The target is an OmpA family protein from Burkholderiaceae, and the sequence used here may cover just one of its domains. The binder is a nanobody, numbered sequentially along its chain rather than by an antibody scheme.

Target sequence: MVCLLTFAALAGCQTTPVHGLTAEQVAALKSEGFTQTDEGWEFGLSDKVLFDTDEFVIHDAARETVARIGRTLVKVGLNRVSVYGYTDSVGSDTYNEQLSAHRADAVADVLVEAGMQRAGIQTIGAGKRNPVADNSTPAGRAQNRRVAIVISTR

Starting nanobody: QVQLVESGGRLVQTGGSLRLSCAASGDTSSLAVMGWFRQAPGKEREFVAAINLKRGITYYADSVAGRFTISRDNAKNTVALQMNSLKPEDTAIYYCAANTSLEFHEDADYWGQGTQVTVSS

Predicted complex (target, then binder):
């Protein structure tokens, strides 16, 4: 069909990306400090870097970082992200999941302000799941109290 | 140095209501969160509700959501738990707890002595 050949010619400028992402998208993620994982790409910030003393107001510098990430994601067409909030291992599962969900929502709000569609952002209060450091030490617990912006390629 | 004193625990009938109060005294300006745990006979202590003291954001266990309301009383340094639609499974010793960070757990910095709530059939 002639229309398919015309569309194929236009689509001929399009490449199938490795791992579901184009080279431009990968470069953008790397430039923003995302690291590759088995599930895709991740950018994480500790609660101390992200939040002021009340732990729900994002520091101005961290807000600028998250907003810049959001603008970059929009620019390169990465419209679906997950935002995970994490706590350390101590305390109630229910409380920690709610606290971490509020932290994730605060970060997602900044991504929306930067131009992302809210429907494309999933927030997960993961609580004490997936520690990145030793919960038996105060320094390890502080590292586990974090928010991660995740681009899935699976 | 913070002391927490609970009051208001008593016997009530199923479907009844009860208000617990927790008064904090001492060096209270450093507290970030206050709330309640409970321990029924033969069970582990469990989270009930908490309130962020600076912003007033509230947190509830699934088992009490919609029935219990935590609030800061207009009286300074007092947190209240309004308990409505009480069930026999709400029978427990209720402990007030407070922490200097928003990490709210079973080894929180400060604990009250507990107040007994008994809900009869």

The site on the target combines a helical surface, including Tyr95, Gln98, Leu99 and His102, with loops bearing Asp54, Glu55, Phe56 and Asp88. Every structure here, and every gain, loss or tie in binding, is a computational estimate rather than a measurement. Each variant is compared with the parent sequence, the best design up to that point.

## Variant 1: Tyr59Phe

Q: Is predicted binding worse or better with Tyr59Phe?

A: Better. In the binder's CDR2, either ring rests against target Tyr95, Gln98, Leu99 and His102, so the contacts don't explain the gain. Phenylalanine may simply avoid the cost of taking a hydroxyl out of water. Phe59 is carried forward.

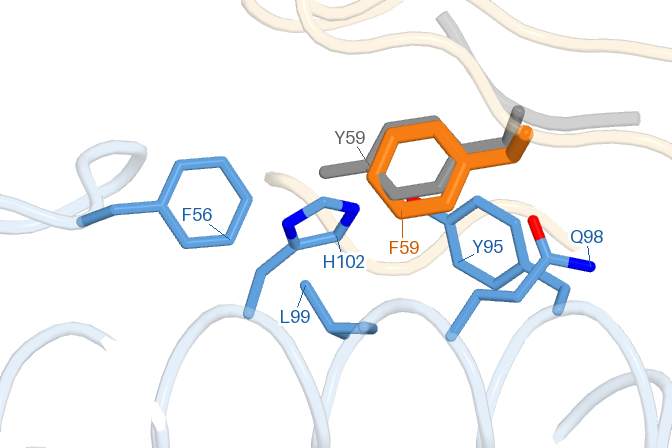
Tyr59Phe near target Phe56, Tyr95, Gln98, Leu99 and His102, with the old side chain gray, the new one orange and target residues blue. Dashes in these pictures mark polar contacts in a single prediction; a bond that most other predictions lack is treated as absent in the text.

## Variant 2: Ala32Asn, Val33Ile, Phe104Val

Q: Would a variant with Ala32Asn, Val33Ile and Phe104Val be preferred over the parent sequence?

A: No, the parent is predicted to bind better. In CDR1, Asn32 loses alanine's contact with target Asp54, while Ile33 sits more firmly on target Tyr95. CDR3's Val104 still meets that tyrosine, but without an aromatic ring. Binder Glu103 also switches its salt bridge from target Arg145 to Arg103 and nears the like-charged Asp47. No single substitution can be blamed.

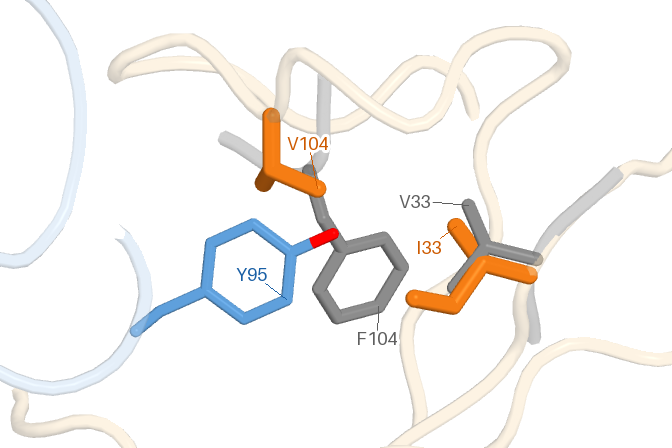
Phe104Val and Val33Ile beside target Tyr95.

## Variant 3: Leu102Lys

Q: Does Leu102Lys damage modelled binding?

A: It does. This CDR3 leucine lies against target Asp54, Glu55, Phe56 and Leu99. Lysine gains a salt bridge to target Asp47 and hydrogen bonds to the loop backbone, but leaves Leu99. The polar bonds apparently fail to repay the lost hydrophobic contact and the cost of burying a charge.

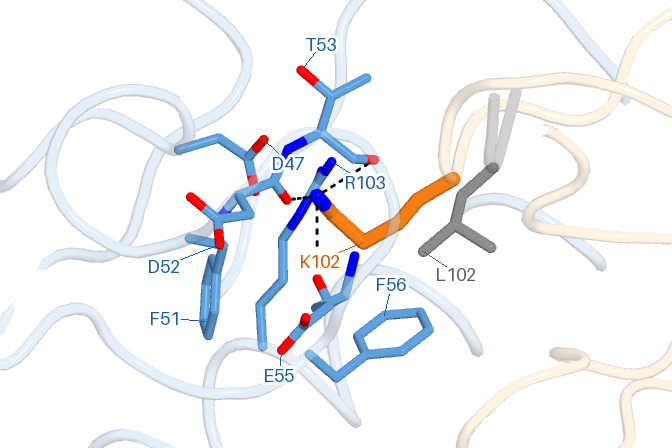
Leu102Lys with target residues including Asp47, Asp52, Thr53, Glu55 and Phe56.

## Variant 4: Asn52Ala

Q: With Asn52Ala, is binding expected to be worse or better?

A: Better. CDR2's Asn52 leans on target Phe56, which alanine only grazes, and binder Lys54 gains a salt bridge to target Asp54. Removing a polar amide from beside the ring may help, or the smaller residue may let the loop settle. Ala52 joins the parent sequence.

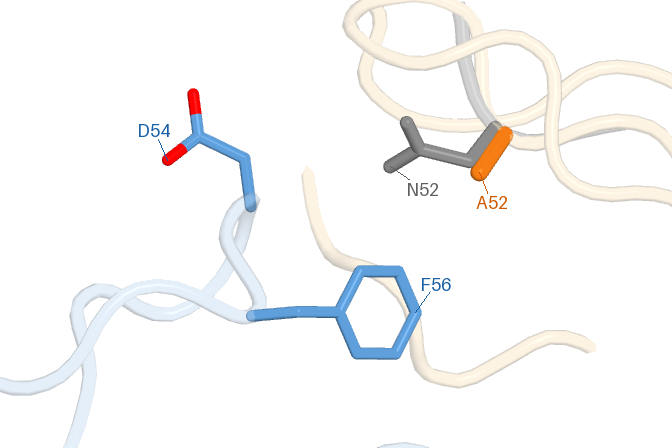
Asn52Ala near target Asp54 and Phe56.

## Variant 5: Arg55Gln, Ile57Gly, Leu102Asn

Q: Do the predictions prefer Arg55Gln, Ile57Gly and Leu102Asn together over the parent?

A: No, the parent is far better, and the variant cannot be placed reliably on the target. In the parent, Arg55 pairs with target Glu55, Ile57 touches target Phe56 and His102, and Leu102 touches target Phe56 and Leu99. Removing a charge and two hydrophobic side chains at once is plausibly too much.

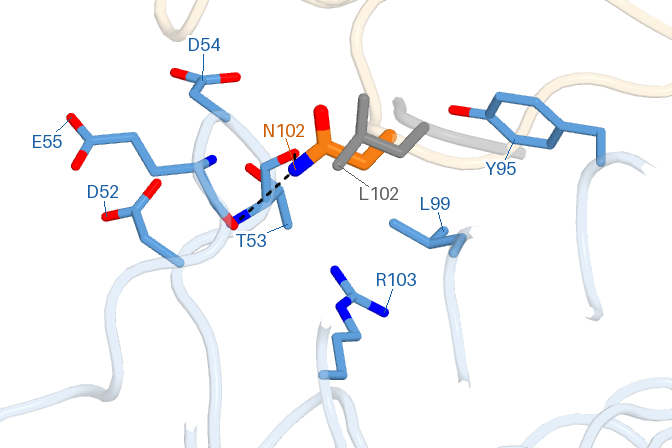
Leu102Asn with target residues including Thr53, Asp54, Glu55, Tyr95 and Leu99.

## Variant 6: Leu102Arg

Q: Is Leu102Arg predicted to harm binding?

A: Yes, severely. Like lysine, arginine reaches target Asp47, but it gives up both Phe56 and Leu99 and brings its positive charge close to target Arg103. This position seems to need hydrophobic contact more than a salt bridge.

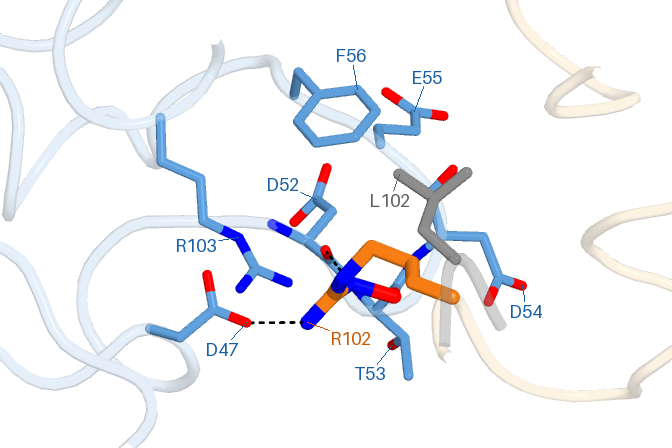
Leu102Arg with target residues including Asp47, Asp52, Phe56 and Arg103.

## Variant 7: Phe59Tyr

Q: Is computed binding worse or better with Phe59Tyr, now that Ala52 is present?

A: Far worse. Tyrosine keeps the helix contacts, touches target Phe56 and hydrogen bonds to target His102, while binder Glu103 gains a salt bridge to target Arg103. These additions don't explain the drop, though its direction agrees with variant 1.

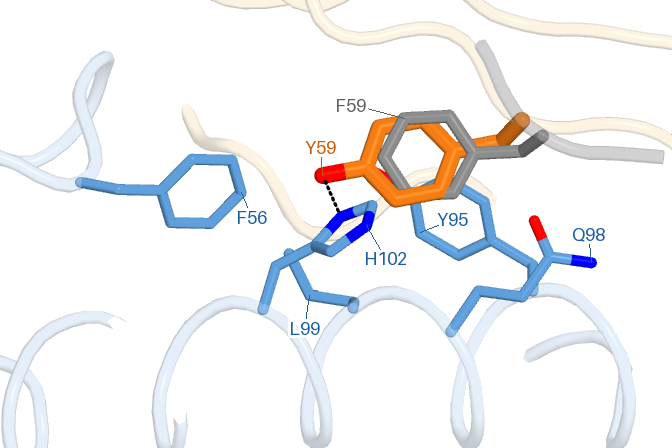
Phe59Tyr with target Phe56, Tyr95, Gln98, Leu99 and His102.

## Variant 8: Val33Tyr, Leu102Phe, Glu103His

Q: Would Val33Tyr, Leu102Phe and Glu103His make a variant preferable to the parent?

A: No, predicted binding is far worse, and no trustworthy complex emerges. In the parent, Val33 grazes target Tyr95, Leu102 fits between the target's loop and helix, and Glu103 lies against target Arg145. Three new rings may crowd the interface, but their effects can't be separated.

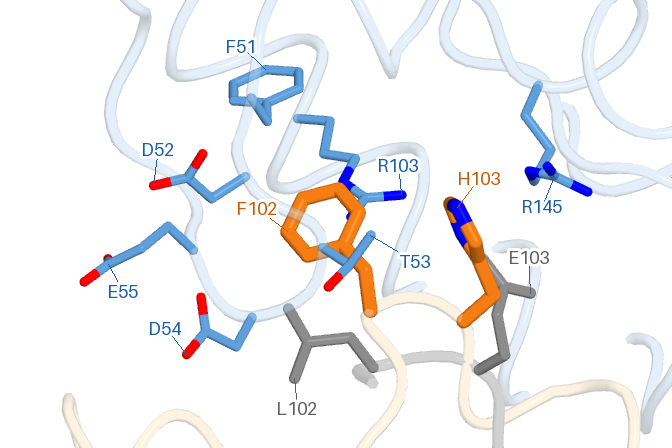
Leu102Phe and Glu103His laid onto the earlier design's pose, near target residues including Asp54, Glu55, Arg103 and Arg145.

## Variant 9: Phe59Ala

Q: Does Phe59Ala weaken predicted binding?

A: It does, drastically, leaving no dependable binding position. A methyl group presumably cannot stand in for a ring that spans target Tyr95, Gln98, Leu99 and His102.

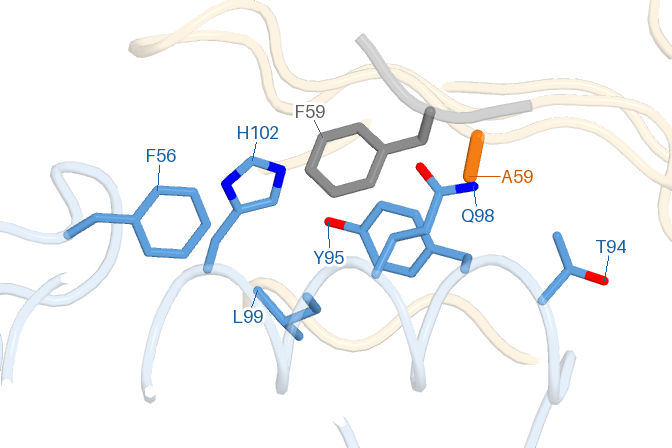
Phe59Ala with target residues including Tyr95, Gln98, Leu99 and His102.

## Variant 10: Phe59Gly

Q: Is modelled binding worse or better with Phe59Gly?

A: Far worse. The nanobody shifts, and glycine only brushes target Ser92, Thr94 and Tyr95. Framework Phe47 leaves target Tyr95, and the backbone hydrogen bond from binder Tyr60 moves from target Gln98 to Thr94. The ring at 59 appears to hold its neighbors in register.

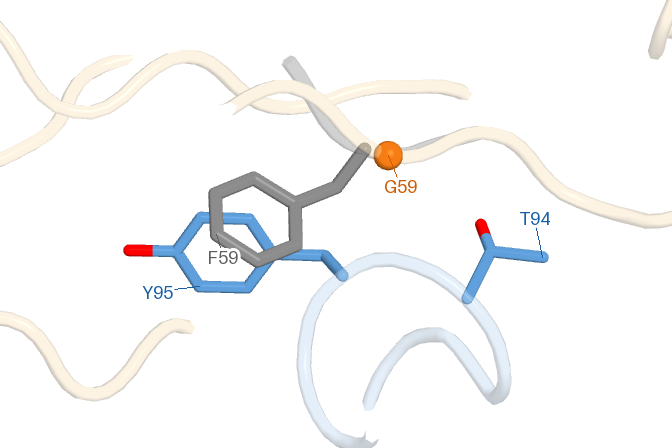
Phe59Gly near target Thr94 and Tyr95, with the old binder laid onto the new pose.

## Variant 11: Thr100Ala

Q: Would the Thr100Ala variant be preferred over the parent?

A: No, the two are predicted to bind about equally. CDR3's Thr100 only skims target Thr53 and Asp54, and alanine makes no lasting contact, so there seems little to lose. The parent keeps Thr100.

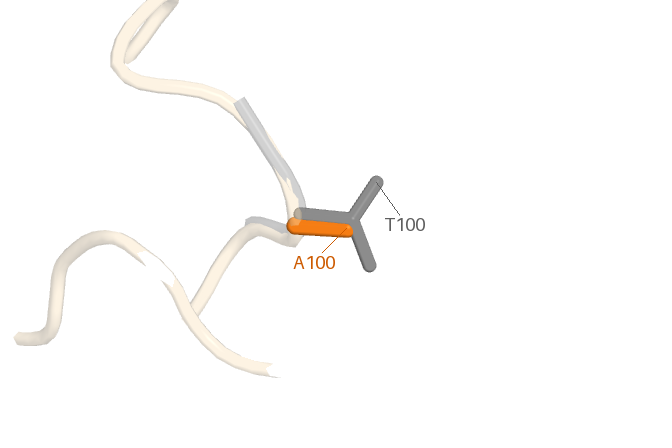
Thr100Ala, with no target residue close enough to be drawn.

## Variant 12: Phe59Ile

Q: Is Phe59Ile expected to damage binding?

A: Yes, badly. Isoleucine still meets target Tyr95, Gln98 and Leu99 but misses His102. Being hydrophobic is apparently not enough, and a flat ring probably covers this helix better than a short, branched chain.

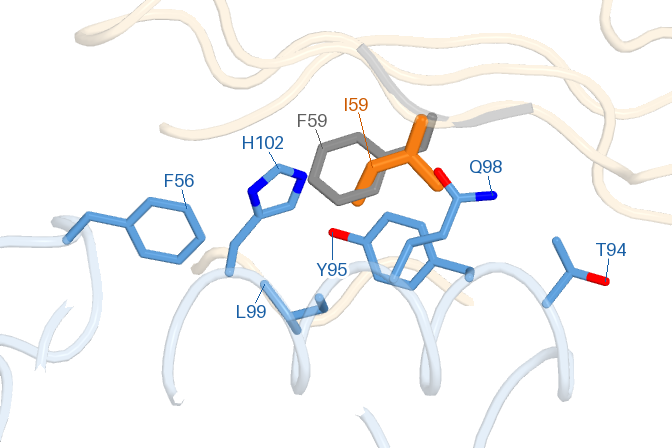
Phe59Ile with target residues including Tyr95, Gln98, Leu99 and His102.

## Variant 13: Lys54Arg, Ile57His, Leu102Tyr

Q: Is predicted binding worse or better with Lys54Arg, Ile57His and Leu102Tyr?

A: Worse. All three new residues hydrogen bond with target Glu55. But Arg54 lacks lysine's salt bridges to target Asp54 and Glu55, and Tyr102 leaves target Phe56 and Leu99. Binder Arg55 gains a bridge to target Asp54, yet the overall exchange seems a poor one, with no substitution isolated as the cause.

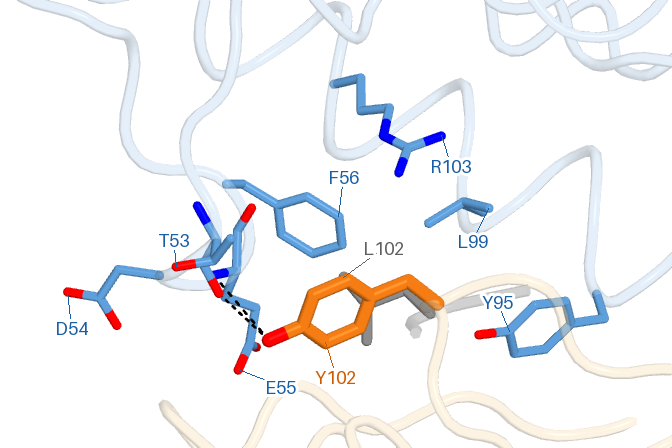
Leu102Tyr with target residues including Thr53, Glu55, Phe56, Tyr95 and Leu99.

## Variant 14: Ala32Val

Q: Do the predictions favor Ala32Val over the parent?

A: No, they are about level. Either residue touches target Asp54. Binder Lys54 loses its salt bridge to that aspartate, and binder Leu102 its backbone hydrogen bond to target Thr53, at no evident net cost. The parent is unchanged.

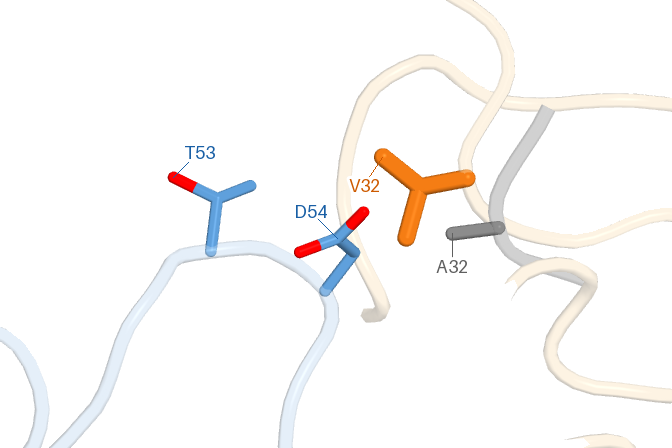
Ala32Val near target Thr53 and Asp54.

## Variant 15: Ala32Val, Arg55Ser, His105Arg

Q: Does combining Ala32Val, Arg55Ser and His105Arg hurt modelled binding?

A: It doesn't; binding is predicted to improve. Val32 stays on target Asp54, and Ser55 gives up arginine's salt bridge to target Glu55. In CDR3, His105 touches target Val90, whereas Arg105 also reaches Gly91 and pairs with Asp88, despite the nearby positive charges of Arg141 and Arg145.

That new bridge is a plausible source of the gain. Ala32Val alone is neutral, but the other two substitutions are never tested separately. All three are carried forward.

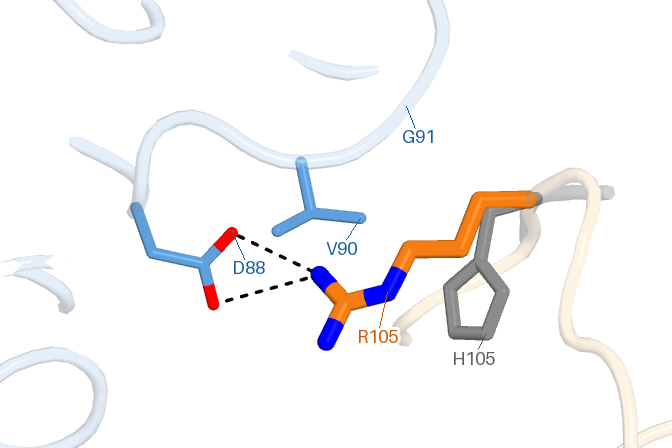
His105Arg with target Asp88, Val90 and Gly91.

## Variant 16: Ile57Ser, Thr58Leu, Leu102Phe

Q: With Ile57Ser, Thr58Leu and Leu102Phe, is computed binding worse or better?

A: Worse. Ser57 keeps target His102 but loses Phe56, Leu58 stays peripheral, and Phe102 retains leucine's partners. Binder Lys54 also parts from target Asp54. The lost contacts may account for the decline, though the blame can't be divided.

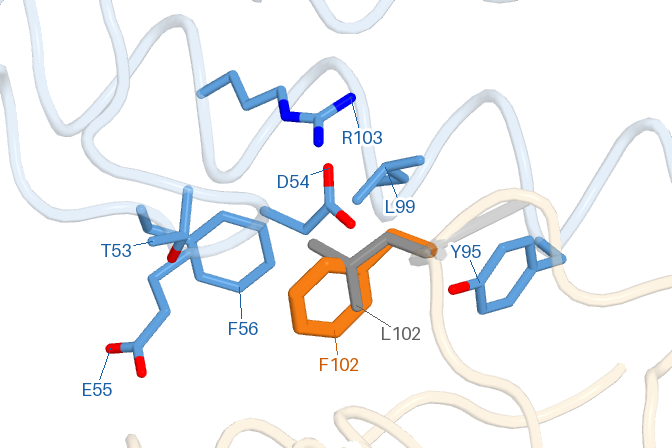
Leu102Phe with target residues including Asp54, Phe56, Tyr95 and Leu99.

## Variant 17: Thr58Ser

Q: Would Thr58Ser be preferred over the parent?

A: No, neither has a clear predicted edge. CDR2's Thr58 lightly touches target Gln98 and His102, and serine just Gln98, so the missing methyl group seems to matter little. Thr58 stays.

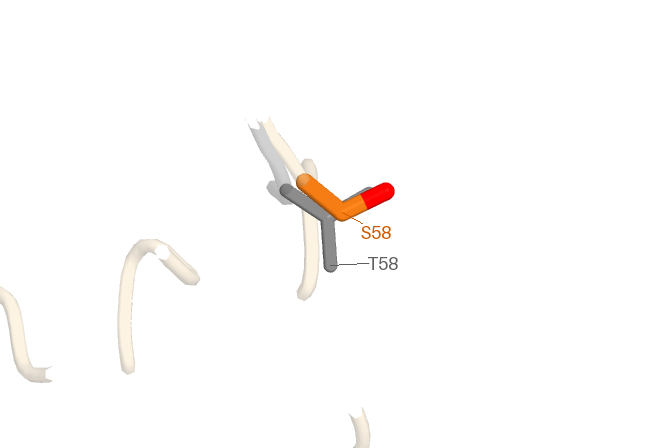
Thr58Ser, with no target residue near enough to appear.

## Variant 18: Phe59Leu

Q: Does Phe59Leu damage predicted binding?

A: It does. Leucine holds on to target Tyr95, Gln98 and Leu99 but loses Phe56 and His102. Like isoleucine, it seems unable to match the ring's reach.

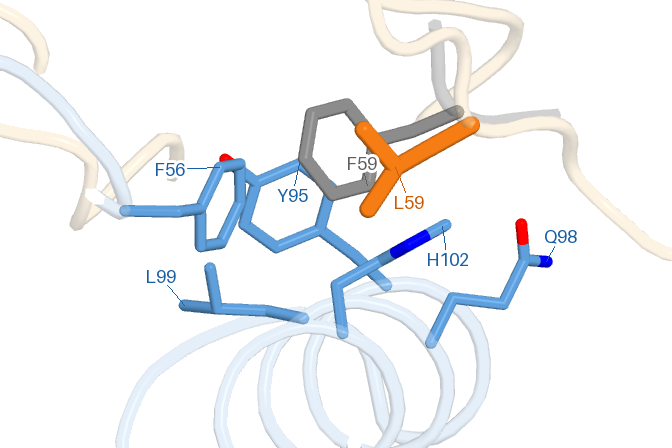
Phe59Leu with target Phe56, Tyr95, Gln98, Leu99 and His102.

## The resulting design

The best design overall is variant 15, carrying Ala32Val, Asn52Ala, Arg55Ser, Tyr59Phe and His105Arg. It is predicted to bind far better than the starting nanobody, with moderate confidence in the modelled interface.

Final sequence: QVQLVESGGRLVQTGGSLRLSCAASGDTSSLVVMGWFRQAPGKEREFVAAIALKSGITFYADSVAGRFTISRDNAKNTVALQMNSLKPEDTAIYYCAANTSLEFREDADYWGQGTQVTVSS

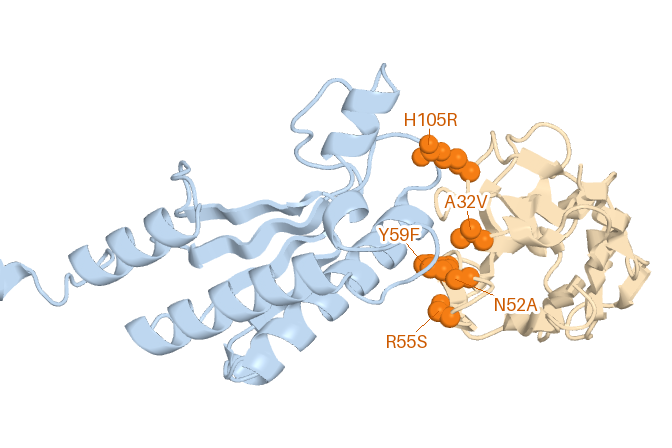
The whole final complex, with the target pale blue, the binder pale orange and side chains that differ from the start shown as orange spheres.

## What this target wants from a binder

The predictions favor a hydrophobic center. Binder position 59 does best with phenylalanine, spanning target Phe56 and the helix from Tyr95 to His102. Position 102 favors leucine against target Phe56 and Leu99, although its uncharged alternatives appear only in combinations. Binder Ile57 also covers target Phe56, Phe47 and Phe104 flank target Tyr95, and the Tyr60 backbone bonds to target Gln98.

Around that center, the best model pairs positive charges with the target's acidic loops: binder Lys54 with Asp54, and binder Arg105 with Asp88. Alanine is favored over asparagine at binder position 52, while positions 32, 58 and 100 tolerate the small changes tried.

The predictions argue against shrinking Phe59, replacing its ring with an aliphatic chain, adding a hydroxyl to it, or putting a positive charge at binder position 102. Extra hydrogen bonds and salt bridges repeatedly fail to rescue variants that give up the central hydrophobic contacts.